Mutations in a Minibinder Against the NadR/Ttd14 AAA Domain-Containing Protein

The target is the NadR/Ttd14 AAA domain-containing protein from Candidatus Magasanikbacteria, and the binder is a minibinder of 87 residues.

Target sequence: MKLAIVGTHSTGKTTLISTLAKAFESQGKRVVIVPEMARLCPFPINEGTTAEAQKWILEKQISEENSFDDSEAVVICDRATIDNFAYFFRHCAQFKPEEDLAPWEALAVDHASTYDAIFKTQKLAIAAEADGDRAVGEVFRQEMDDIITRLLEKYSIPHILLPATTDYAAHVAFITEYLHGRDAVNRVSTNFS
Starting binder sequence, the first working design: MSRAEALRALLAKALRLLREFRRRIRRILRRKRDRRRAKRAFKRIKKWVENWVTAQQFQKNGPKPPSREDMQELARELQKKLEKFLQ

Here is the predicted structure of the unmutated complex.
């Protein structure tokens, strides 16, 4: 089973993934975590990042996910191809408008069919501290949340919006309830094969 | 109608449409390579149907059965997926 946690940055995805992995391991399941590929990128990924860096991130995500046998373990991905592509799109819109994104968009969308479930974090509407640097960072976080939402909707990519909370135990309970429902649907679908 | 029955009926309808479409495509494709590509694509579309039905039911309806509008939306989305595959 392969799951992805998607969403804009600074929404607690890493903490959620750690908490979820521990919950599955306590059930006797083997867990594999696919880390955020941007952290492994050999090229600059902040200011000064390039289209080549973004292409590397997307391709590496796909190759890493494909290297695991998800029949033998629960694979939990920190991002999917669709939200990695959202950052690629945002970068190129600002710095590389000449870049042909069509093949990369198609690649990300095609690969999104390989996830058994996609869970999207919500950007919380908690009152922000009122300084200029945080205000700029919030605009970017909102832009990325909007782009990710728009891509998921545009391509009718199946996803579940996680509750708007920082209670990660509540997120794990919510995910567990969803996956139990999914197992019931999969049993029906196997009978109609 | 119970929730489980409504979900099974929705899924059964979607999977029947997918099987009918698969049969039509198989009659057209002659090359073994093209048939293998089509088989992989249909496996992905089947997985999409399962995940989309589950997600829509869970997120929109919770304990409530799917509405007529939900069933119409499923039919439209499945048709879009099949048309895109033919391109």
């Amino acid at each position: 089973m392969k799951l992805a946690i998607v969403g804009t940055h600074s929404t607690g995805k890493t903490t959620l993934i750690s908490t979820l992995a521990k919950a599955f391991e306590s059930q006797g399941k083997r867990v594999v975590i696919v880390p955020e590929m941007a952290r492994l990128c050999p090229f600059p990924i902040n200011e000064g990042t390039t289209a080549e860096a973004q292409k590397w991130i997307l391709e590496k995500q796909i190759s890493e996910e494909n290297s695991f046998d998800d029949s033998e373990a629960v694979v939990i991905c920190d991002r999917a191809t669709i939200d990695n592509f959202a950052y690629f799109f945002r970068h190129c819109a600002q710095f590389k408008p000449e870049e042909d994104l069509a093949p990369w968009e198609a690649l990300a969308v095609d690969h999104a069919s390989t996830y058994d479930a996609i869970f999207k974090t919500q950007k919380l509407a908690i009152a922000a501290e009122a300084d200029g640097d945080r205000a700029v960072g919030e605009v970017f976080r909102q832009e990325m949340d909007d782009i990710i939402t728009r891509l998921l909707e545009k391509y009718s990519i199946p996803h579940i919006l996680l509750p708007a909370t920082t209670d990660y135990a509540a997120h794990v309970a919510f995910i567990t309830e969803y996956l139990h429902g999914r197992d019931a649907v999969n049993r029906v679908s196997t009978n109609f094969s | 109608m119970s929730r489980a029955e409504a979900l099974r009926a929705l899924l059964a309808k979607a999977l029947r449409l997918l099987r009918e479409f698969r049969r039509r495509i198989r009659r057209i494709l002659r090359r073994k390579r093209d048939r293998r590509r089509a088989k992989r694509a249909f496996k992905r579309i089947k997985k999409w149907v399962e995940n989309w039905v589950t997600a829509q039911q869970f997120q929109k309806n919770g304990p409530k059965p799917p509405s007529r509008e939900d069933m119409q939306e499923l039919a439209r989305e499945l048709q879009k997926k099949l048309e895109k595959f033919l391109q």

Every structure and every verdict on binding here is computed; nothing has been measured in the laboratory.

1. How does the binder respond to R8E in helix 1 together with K81E in helix 3? Result: the double mutant is a much poorer predicted binder, and the working design stays as it is. In that design, Arg8 packs against the target's Val188, and the side chain of Lys81 hydrogen-bonds to the backbone of the target's Tyr155. With both mutations, no reliable placement on the target is predicted. Each one turns a positive side chain negative, which may be what hurts, but the pair cannot show which matters more.

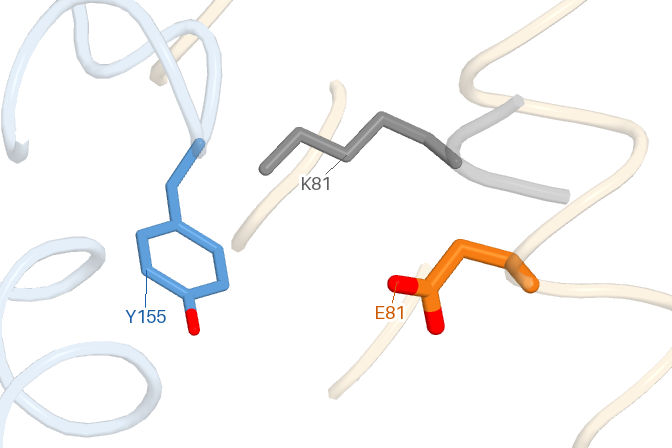
Close-up of K81E laid onto the earlier design's pose, with the old side chain in gray, the new one in orange and the target's Tyr155 in blue. In every panel, a dashed line is a polar contact in that particular model; the text goes by what most predictions agree on, which may be fewer bonds.

2. What does A55Y, in the middle of helix 2, do to binding? Result: computed binding goes down sharply, so Ala55 is kept. This small alanine packs against the target's Ile160. The tyrosine mutant has no dependable predicted pose, so its new contacts cannot be read. A likely reason is size: tyrosine is far bulkier than alanine and may not fit in the space available.

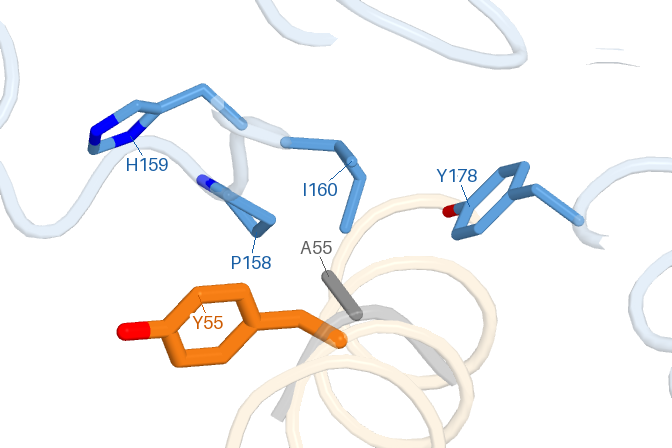
Close-up of A55Y with the target's Pro158, His159, Ile160 and Tyr178.

3. And if the same alanine becomes tryptophan, A55W? Result: the mutant is predicted to bind more weakly, though the drop is smaller than with tyrosine; Ala55 stays. Trp55 gives up Ile160 and packs on the target's Pro158 and His159, with a side-chain hydrogen bond to the backbone of His159. Elsewhere, binder Arg44 gains hydrogen bonds to Asp110 and Ser113, but Lys46 loses its bond to Ser189 and Trp52 its packing on Pro158. The large ring probably disturbs its neighbors more than its own contacts repay.

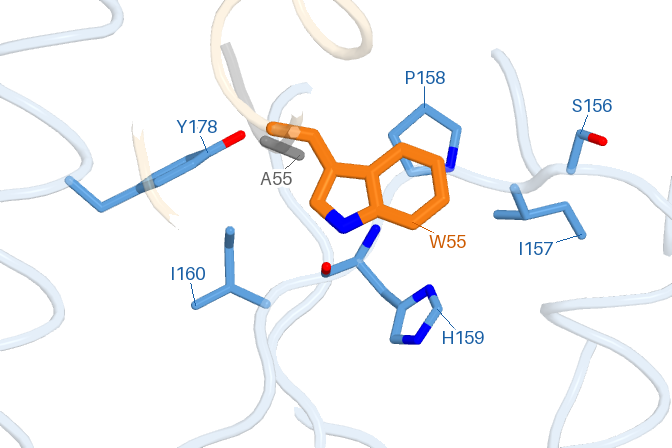
Close-up of A55W with the target's Ser156, Ile157, Pro158, His159, Ile160 and Tyr178.

4. How does a mutant with F42Q and W48Y, both in helix 2, compare? Result: predicted affinity is far lower, and neither mutation is carried forward. Phe42 has no lasting contact with the target, whereas Trp48 packs on the target's Pro158 and hydrogen-bonds through its side chain to the backbone of Ser156. The mutant's predicted position is too uncertain to interpret. Tyrosine is smaller than tryptophan and may cover Pro158 less well, but the loss could equally come from F42Q.

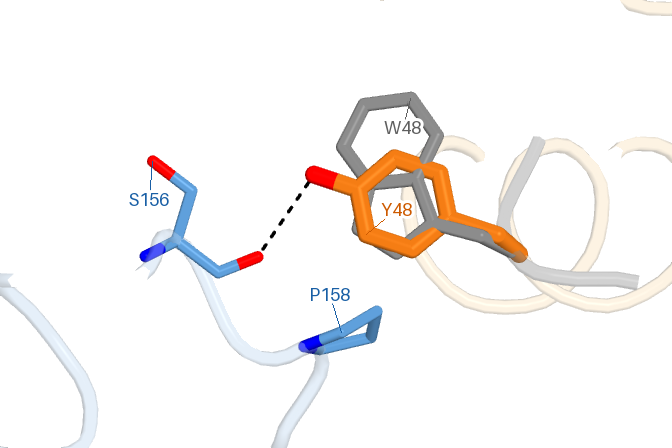
Close-up of W48Y with the target's Ser156 and Pro158.

5. What follows from trimming a helix 1 leucine to alanine, L11A? Result: predicted binding is essentially unchanged, and the working design keeps Leu11. The leucine packs on the target's Val185, Val188 and Ser189; Ala11 reaches none of them steadily. The binder also shifts: Arg8 and Leu15 lose packing, while Arg44 gains hydrogen bonds to Asp110 and Ser113, and Trp48 packs on Ala112. These gains may offset the lost greasy contacts.

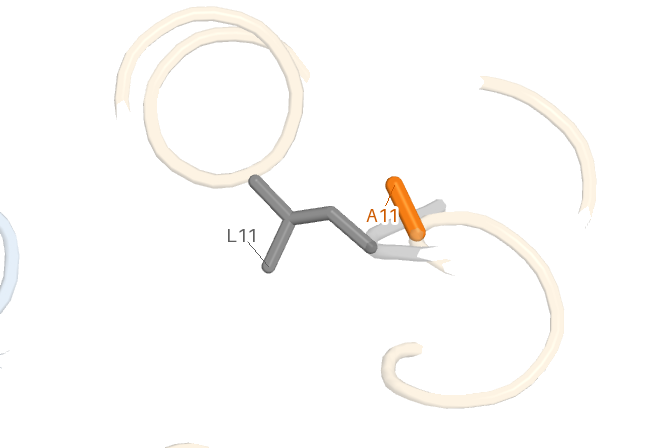
Close-up of L11A, with the old binder laid onto the new pose and no target residue close enough to be drawn.

6. What if position 11 becomes glutamate, L11E, alongside E77K in helix 3? Result: the mutant is a much poorer predicted binder, and both mutations are dropped. Leu11 has the nonpolar packing just described, and Glu77 hydrogen-bonds to the target's Ser156. No trustworthy pose remains. A charged glutamate suits the valines poorly, which may contribute, but E77K changes a second contact and the two effects cannot be separated.

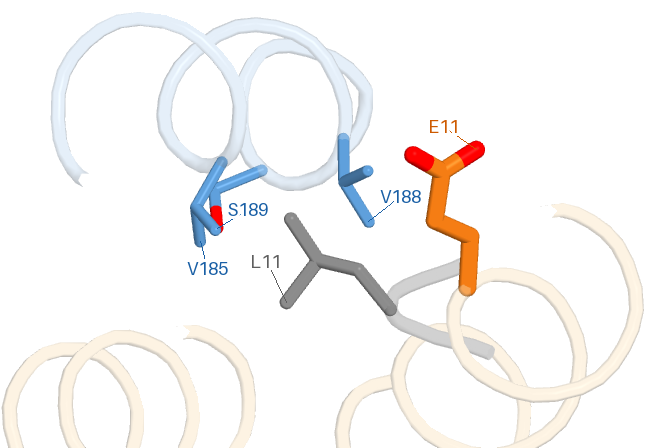
Close-up of L11E with the target's Val185, Val188 and Ser189.

7. Can threonine stand in for a helix 2 lysine, K47T? Result: no, computed binding goes down, and Lys47 remains. The lysine forms a salt bridge with the target's Asp116, packs on it, and hydrogen-bonds through its side chain to the backbone of Thr114. Thr47 makes no steady contact at all. Threonine is shorter and uncharged, so it cannot replace the salt bridge, and this probably explains the loss.

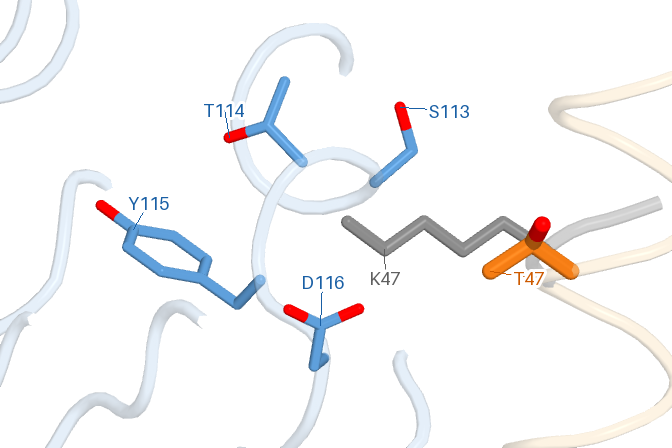
Close-up of K47T with the target's Ser113, Thr114, Tyr115 and Asp116.

8. How does the binder fare with F58M near the end of helix 2 and E77Y in helix 3? Result: predicted binding is greatly reduced, and the working design is untouched. Phe58 packs on the target's Phe174, Glu177 and Tyr178, while Glu77 hydrogen-bonds to Ser156. The mutant has no clear predicted docking. Methionine lacks the aromatic ring that faces Phe174 and Tyr178, a plausible cost, though E77Y may share the blame.

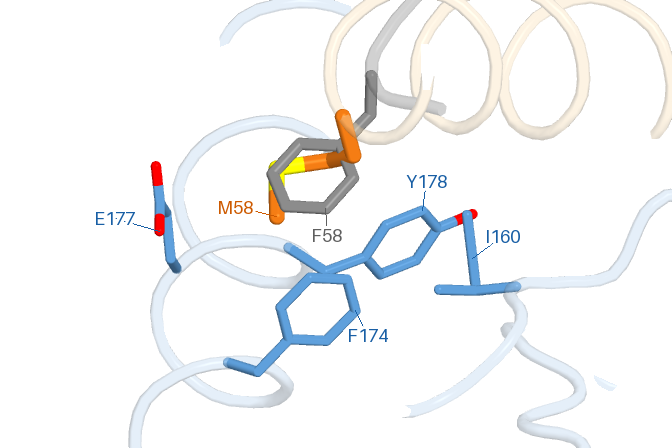
Close-up of F58M with the target's Ile160, Phe174, Glu177 and Tyr178.

9. What is the effect of F58Y with its neighbor Q59P, both in helix 2? Result: the mutant is predicted to bind much more weakly, so both original residues stay. Phe58 has the packing described above, and the side chain of Gln59 hydrogen-bonds to the backbone of the target's Leu161. Afterwards the model no longer settles on a pose. Proline disrupts helices and cannot supply glutamine's side-chain bond, so Q59P is a reasonable suspect, but the share due to F58Y is unknown.

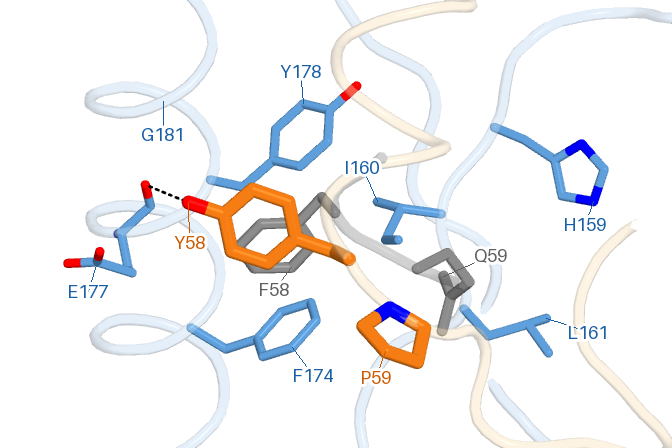
Close-up of F58Y and Q59P with the target's His159, Ile160, Leu161, Phe174, Glu177, Tyr178 and Gly181.

10. What do K47D and A55L do together in helix 2? Result: predicted affinity falls steeply, and neither is adopted. Lys47 is the salt-bridge partner of the target's Asp116, and Ala55 packs on Ile160. No firm placement is predicted for the mutant. Aspartate would put a negative charge where a positive one met Asp116, so repulsion is likely, while the added bulk of leucine at 55 may also count.

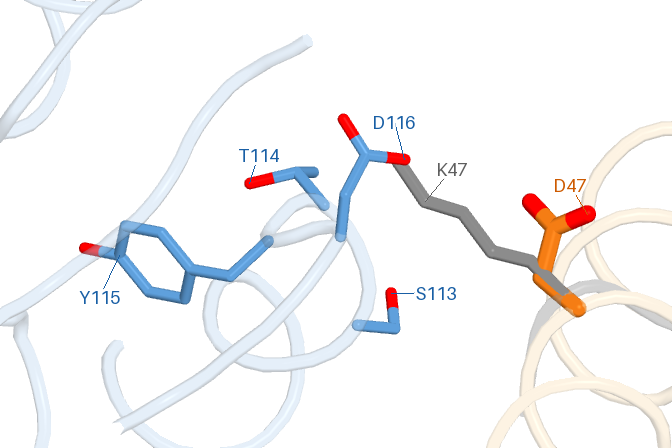
Close-up of K47D laid onto the earlier design's pose, with the target's Ser113, Thr114, Tyr115 and Asp116.

11. Does K64R, in the loop after helix 2, make a difference? Result: yes, the mutant is a better predicted binder, and K64R joins the working design. Neither Lys64 nor Arg64 touches the target steadily, and both are positively charged. Around them, Gln59 now also packs on the target's Leu161, Pro63 packs on Glu177, and Lys81 takes up a hydrogen bond to Ser156 as Glu77 loses its own. Leu15 stops packing on Ser189. The contacts do not show how the mutation produces these changes.

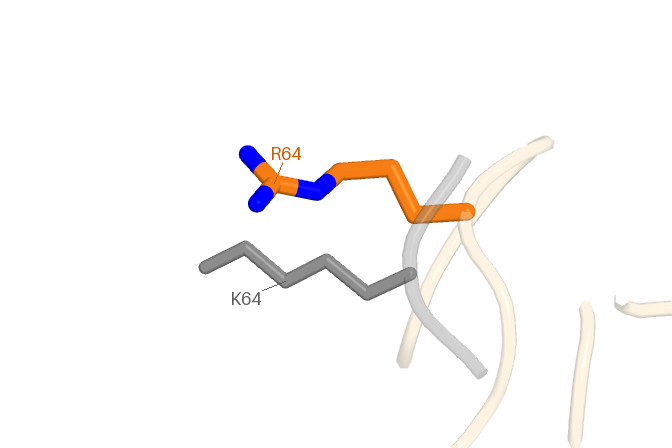
Close-up of K64R, with the old binder laid onto the new pose and no target residue close enough to be drawn.

12. With K64R in place, what do E50L in helix 2 and Q72E in helix 3 bring? Result: predicted binding is improved, and both mutations are carried forward. Glu50 hydrogen-bonds to the target's Ser189; Leu50 instead packs on Arg182, Val185 and Asn186. Position 72 has no steady contact before or after. Arg8 gains a side-chain hydrogen bond to the backbone of Ala184, and Thr54 one to Tyr178, while Phe42 loses packing on Phe192. Nonpolar leucine suits Val185 and may help, but Q72E is not tested apart from it.

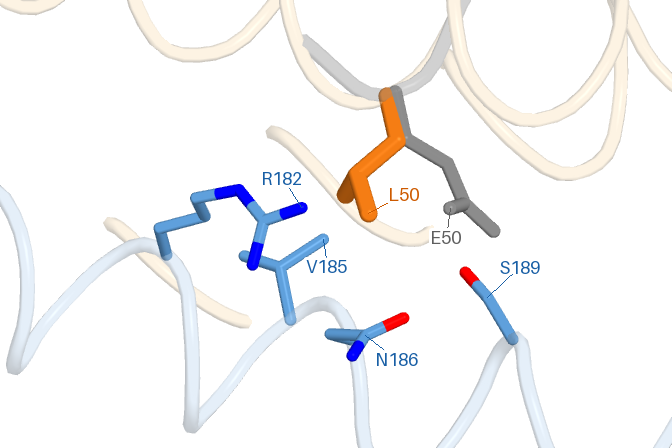
Close-up of E50L with the target's Arg182, Val185, Asn186 and Ser189.

13. How do F21N in helix 1 and A75G in helix 3 affect the working design? Result: the mutant is a poorer predicted binder, and both are set aside. Neither position contacts the target steadily with the old or the new residue, so the interface does not explain the loss. Glycine tends to loosen helices, which could matter here, but the effect of each mutation is not separated.

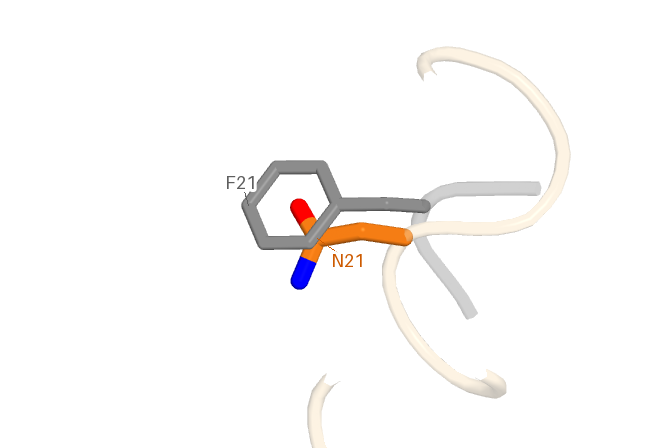
Close-up of F21N, with no target residue close enough to be drawn.

14. What does histidine do at position 11, L11H? Result: computed binding goes down, and Leu11 is retained. In the present working design Leu11 only grazes the target's Val185 and Ser189; His11 packs on Val185, and Leu7 gains contact with Gly181. In exchange, Arg8 loses its hydrogen bond to Ala184, and Leu50 its packing on Val185 and Asn186. The more polar histidine seems to gain its contact at its neighbors' expense.

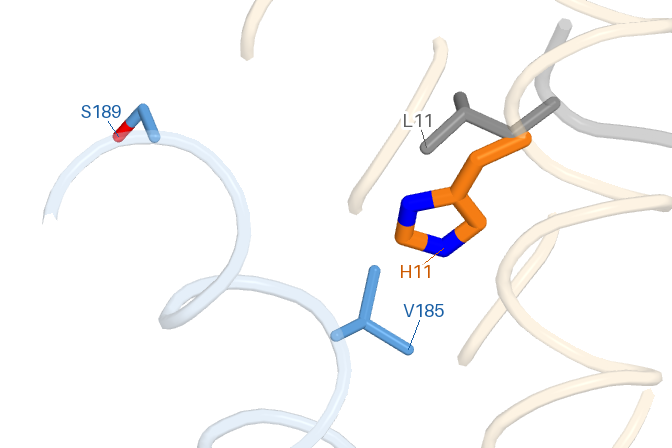
Close-up of L11H with the target's Val185 and Ser189.

15. How does the helix 2 pair K47L and Q59Y perform? Result: the mutant is predicted to bind far more weakly, and both are rejected. Lys47 still has its salt bridge with the target's Asp116, and Gln59 both packs on Leu161 and hydrogen-bonds to its backbone. With the pair changed, the predicted pose cannot be trusted. Leucine has no charge to offer Asp116, a probable part of the loss; the part played by Q59Y is unclear.

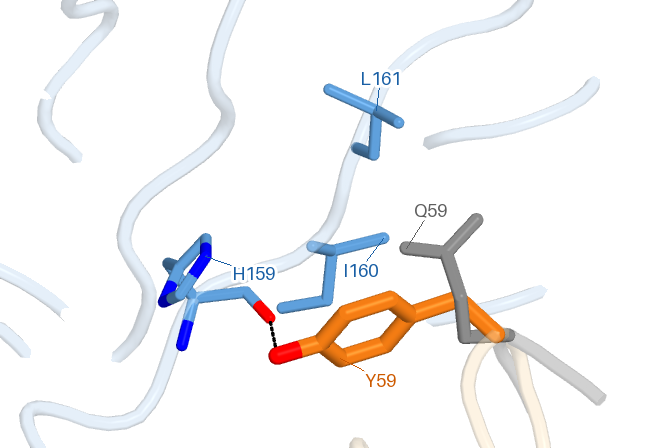
Close-up of Q59Y with the target's His159, Ile160 and Leu161.

16. Do L50M and F58W, both in helix 2, alter binding? Result: yes, predicted binding is reduced, and Leu50 and Phe58 stay. Met50 keeps Val185 and Asn186 but trades the target's Arg182 for Ser189. Trp58 keeps all of phenylalanine's partners and adds Ile160. Yet Arg8 loses its contacts with Ala184 and Val185, and Gln59 its packing on Leu161. Tryptophan's extra size may push neighbors aside, although L50M could also be responsible.

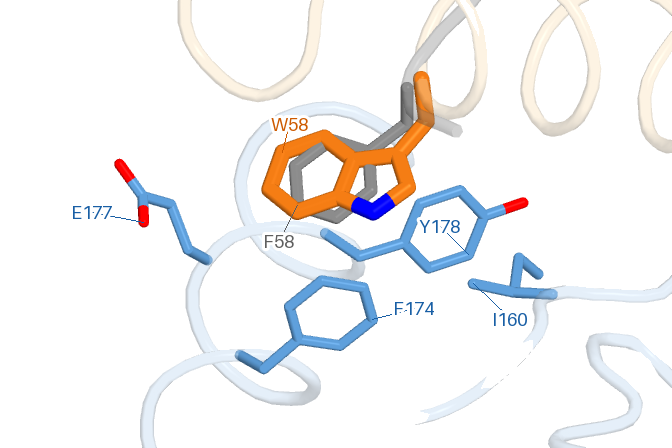
Close-up of F58W with the target's Ile160, Phe174, Glu177 and Tyr178.

17. What does F42Q do on its own? Result: the mutant is predicted to bind more weakly, and Phe42 is kept. Neither residue holds a steady contact with the target; the one recorded change is that Arg8 no longer packs on Val185. Glutamine is polar where phenylalanine is greasy, which may unsettle the binder itself, but the contacts do not prove it.

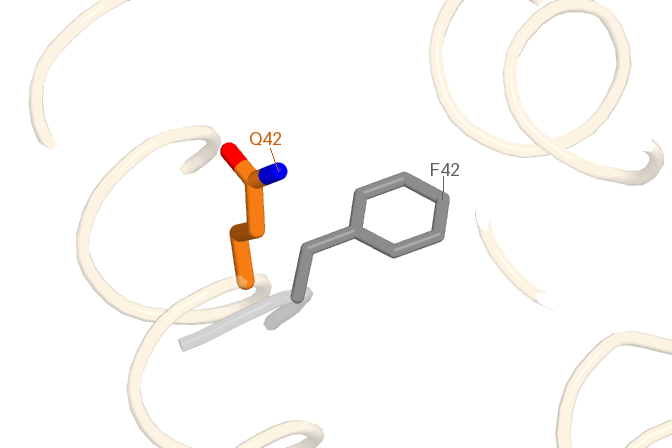
Close-up of F42Q, with no target residue close enough to be drawn.

The best design is therefore the starting binder with K64R, E50L and Q72E, and it is a far better predicted binder than the start.

Final binder sequence: MSRAEALRALLAKALRLLREFRRRIRRILRRKRDRRRAKRAFKRIKKWVLNWVTAQQFQKNGPRPPSREDMEELARELQKKLEKFLQ

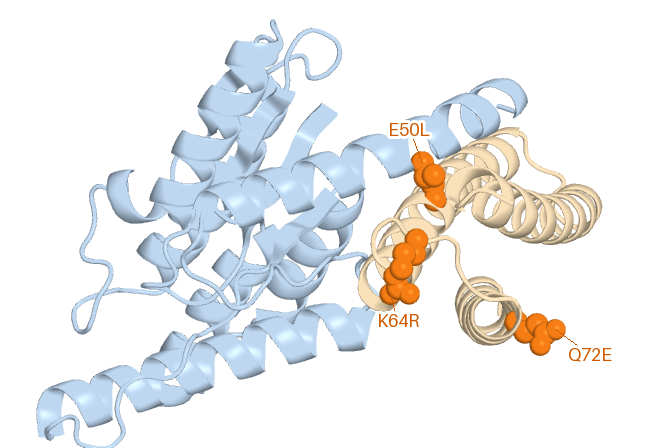
The whole final complex, with the target in pale blue, the binder in pale orange and the side chains that differ from the start as orange spheres.

What this target wants from a binder

The predictions favor a binder whose helix 2 carries most of the interface. At position 47 they favor a long, positive side chain to meet the target's Asp116: threonine alone lowers predicted binding, and aspartate and leucine fail in pairs. At 55 they favor something small beside Ile160, since tyrosine and tryptophan each do worse alone. At 58, phenylalanine against Phe174 and Tyr178 looks best, but methionine, tyrosine and tryptophan were all tried with a second mutation, so this is less certain. The same caution covers tryptophan at 48 and glutamine at 59.

Near Val185, a nonpolar leucine at 50 is favored, though it arrived with Q72E. Position 11 tolerates alanine but not histidine, and glutamate there fails only as part of a pair. Arg8 and Lys81 appear to suit their sites as positive residues, a point that rests on one double mutant. Arg44, Asn51 and Thr54 also make polar contacts in the final model, but they were never varied.

Residues away from the target count too: K64R helps and F42Q hurts, without a clear explanation in the contacts. The predictions advise against losing the positive charge facing Asp116, crowding position 55, and assuming that a residue without contacts is free to change.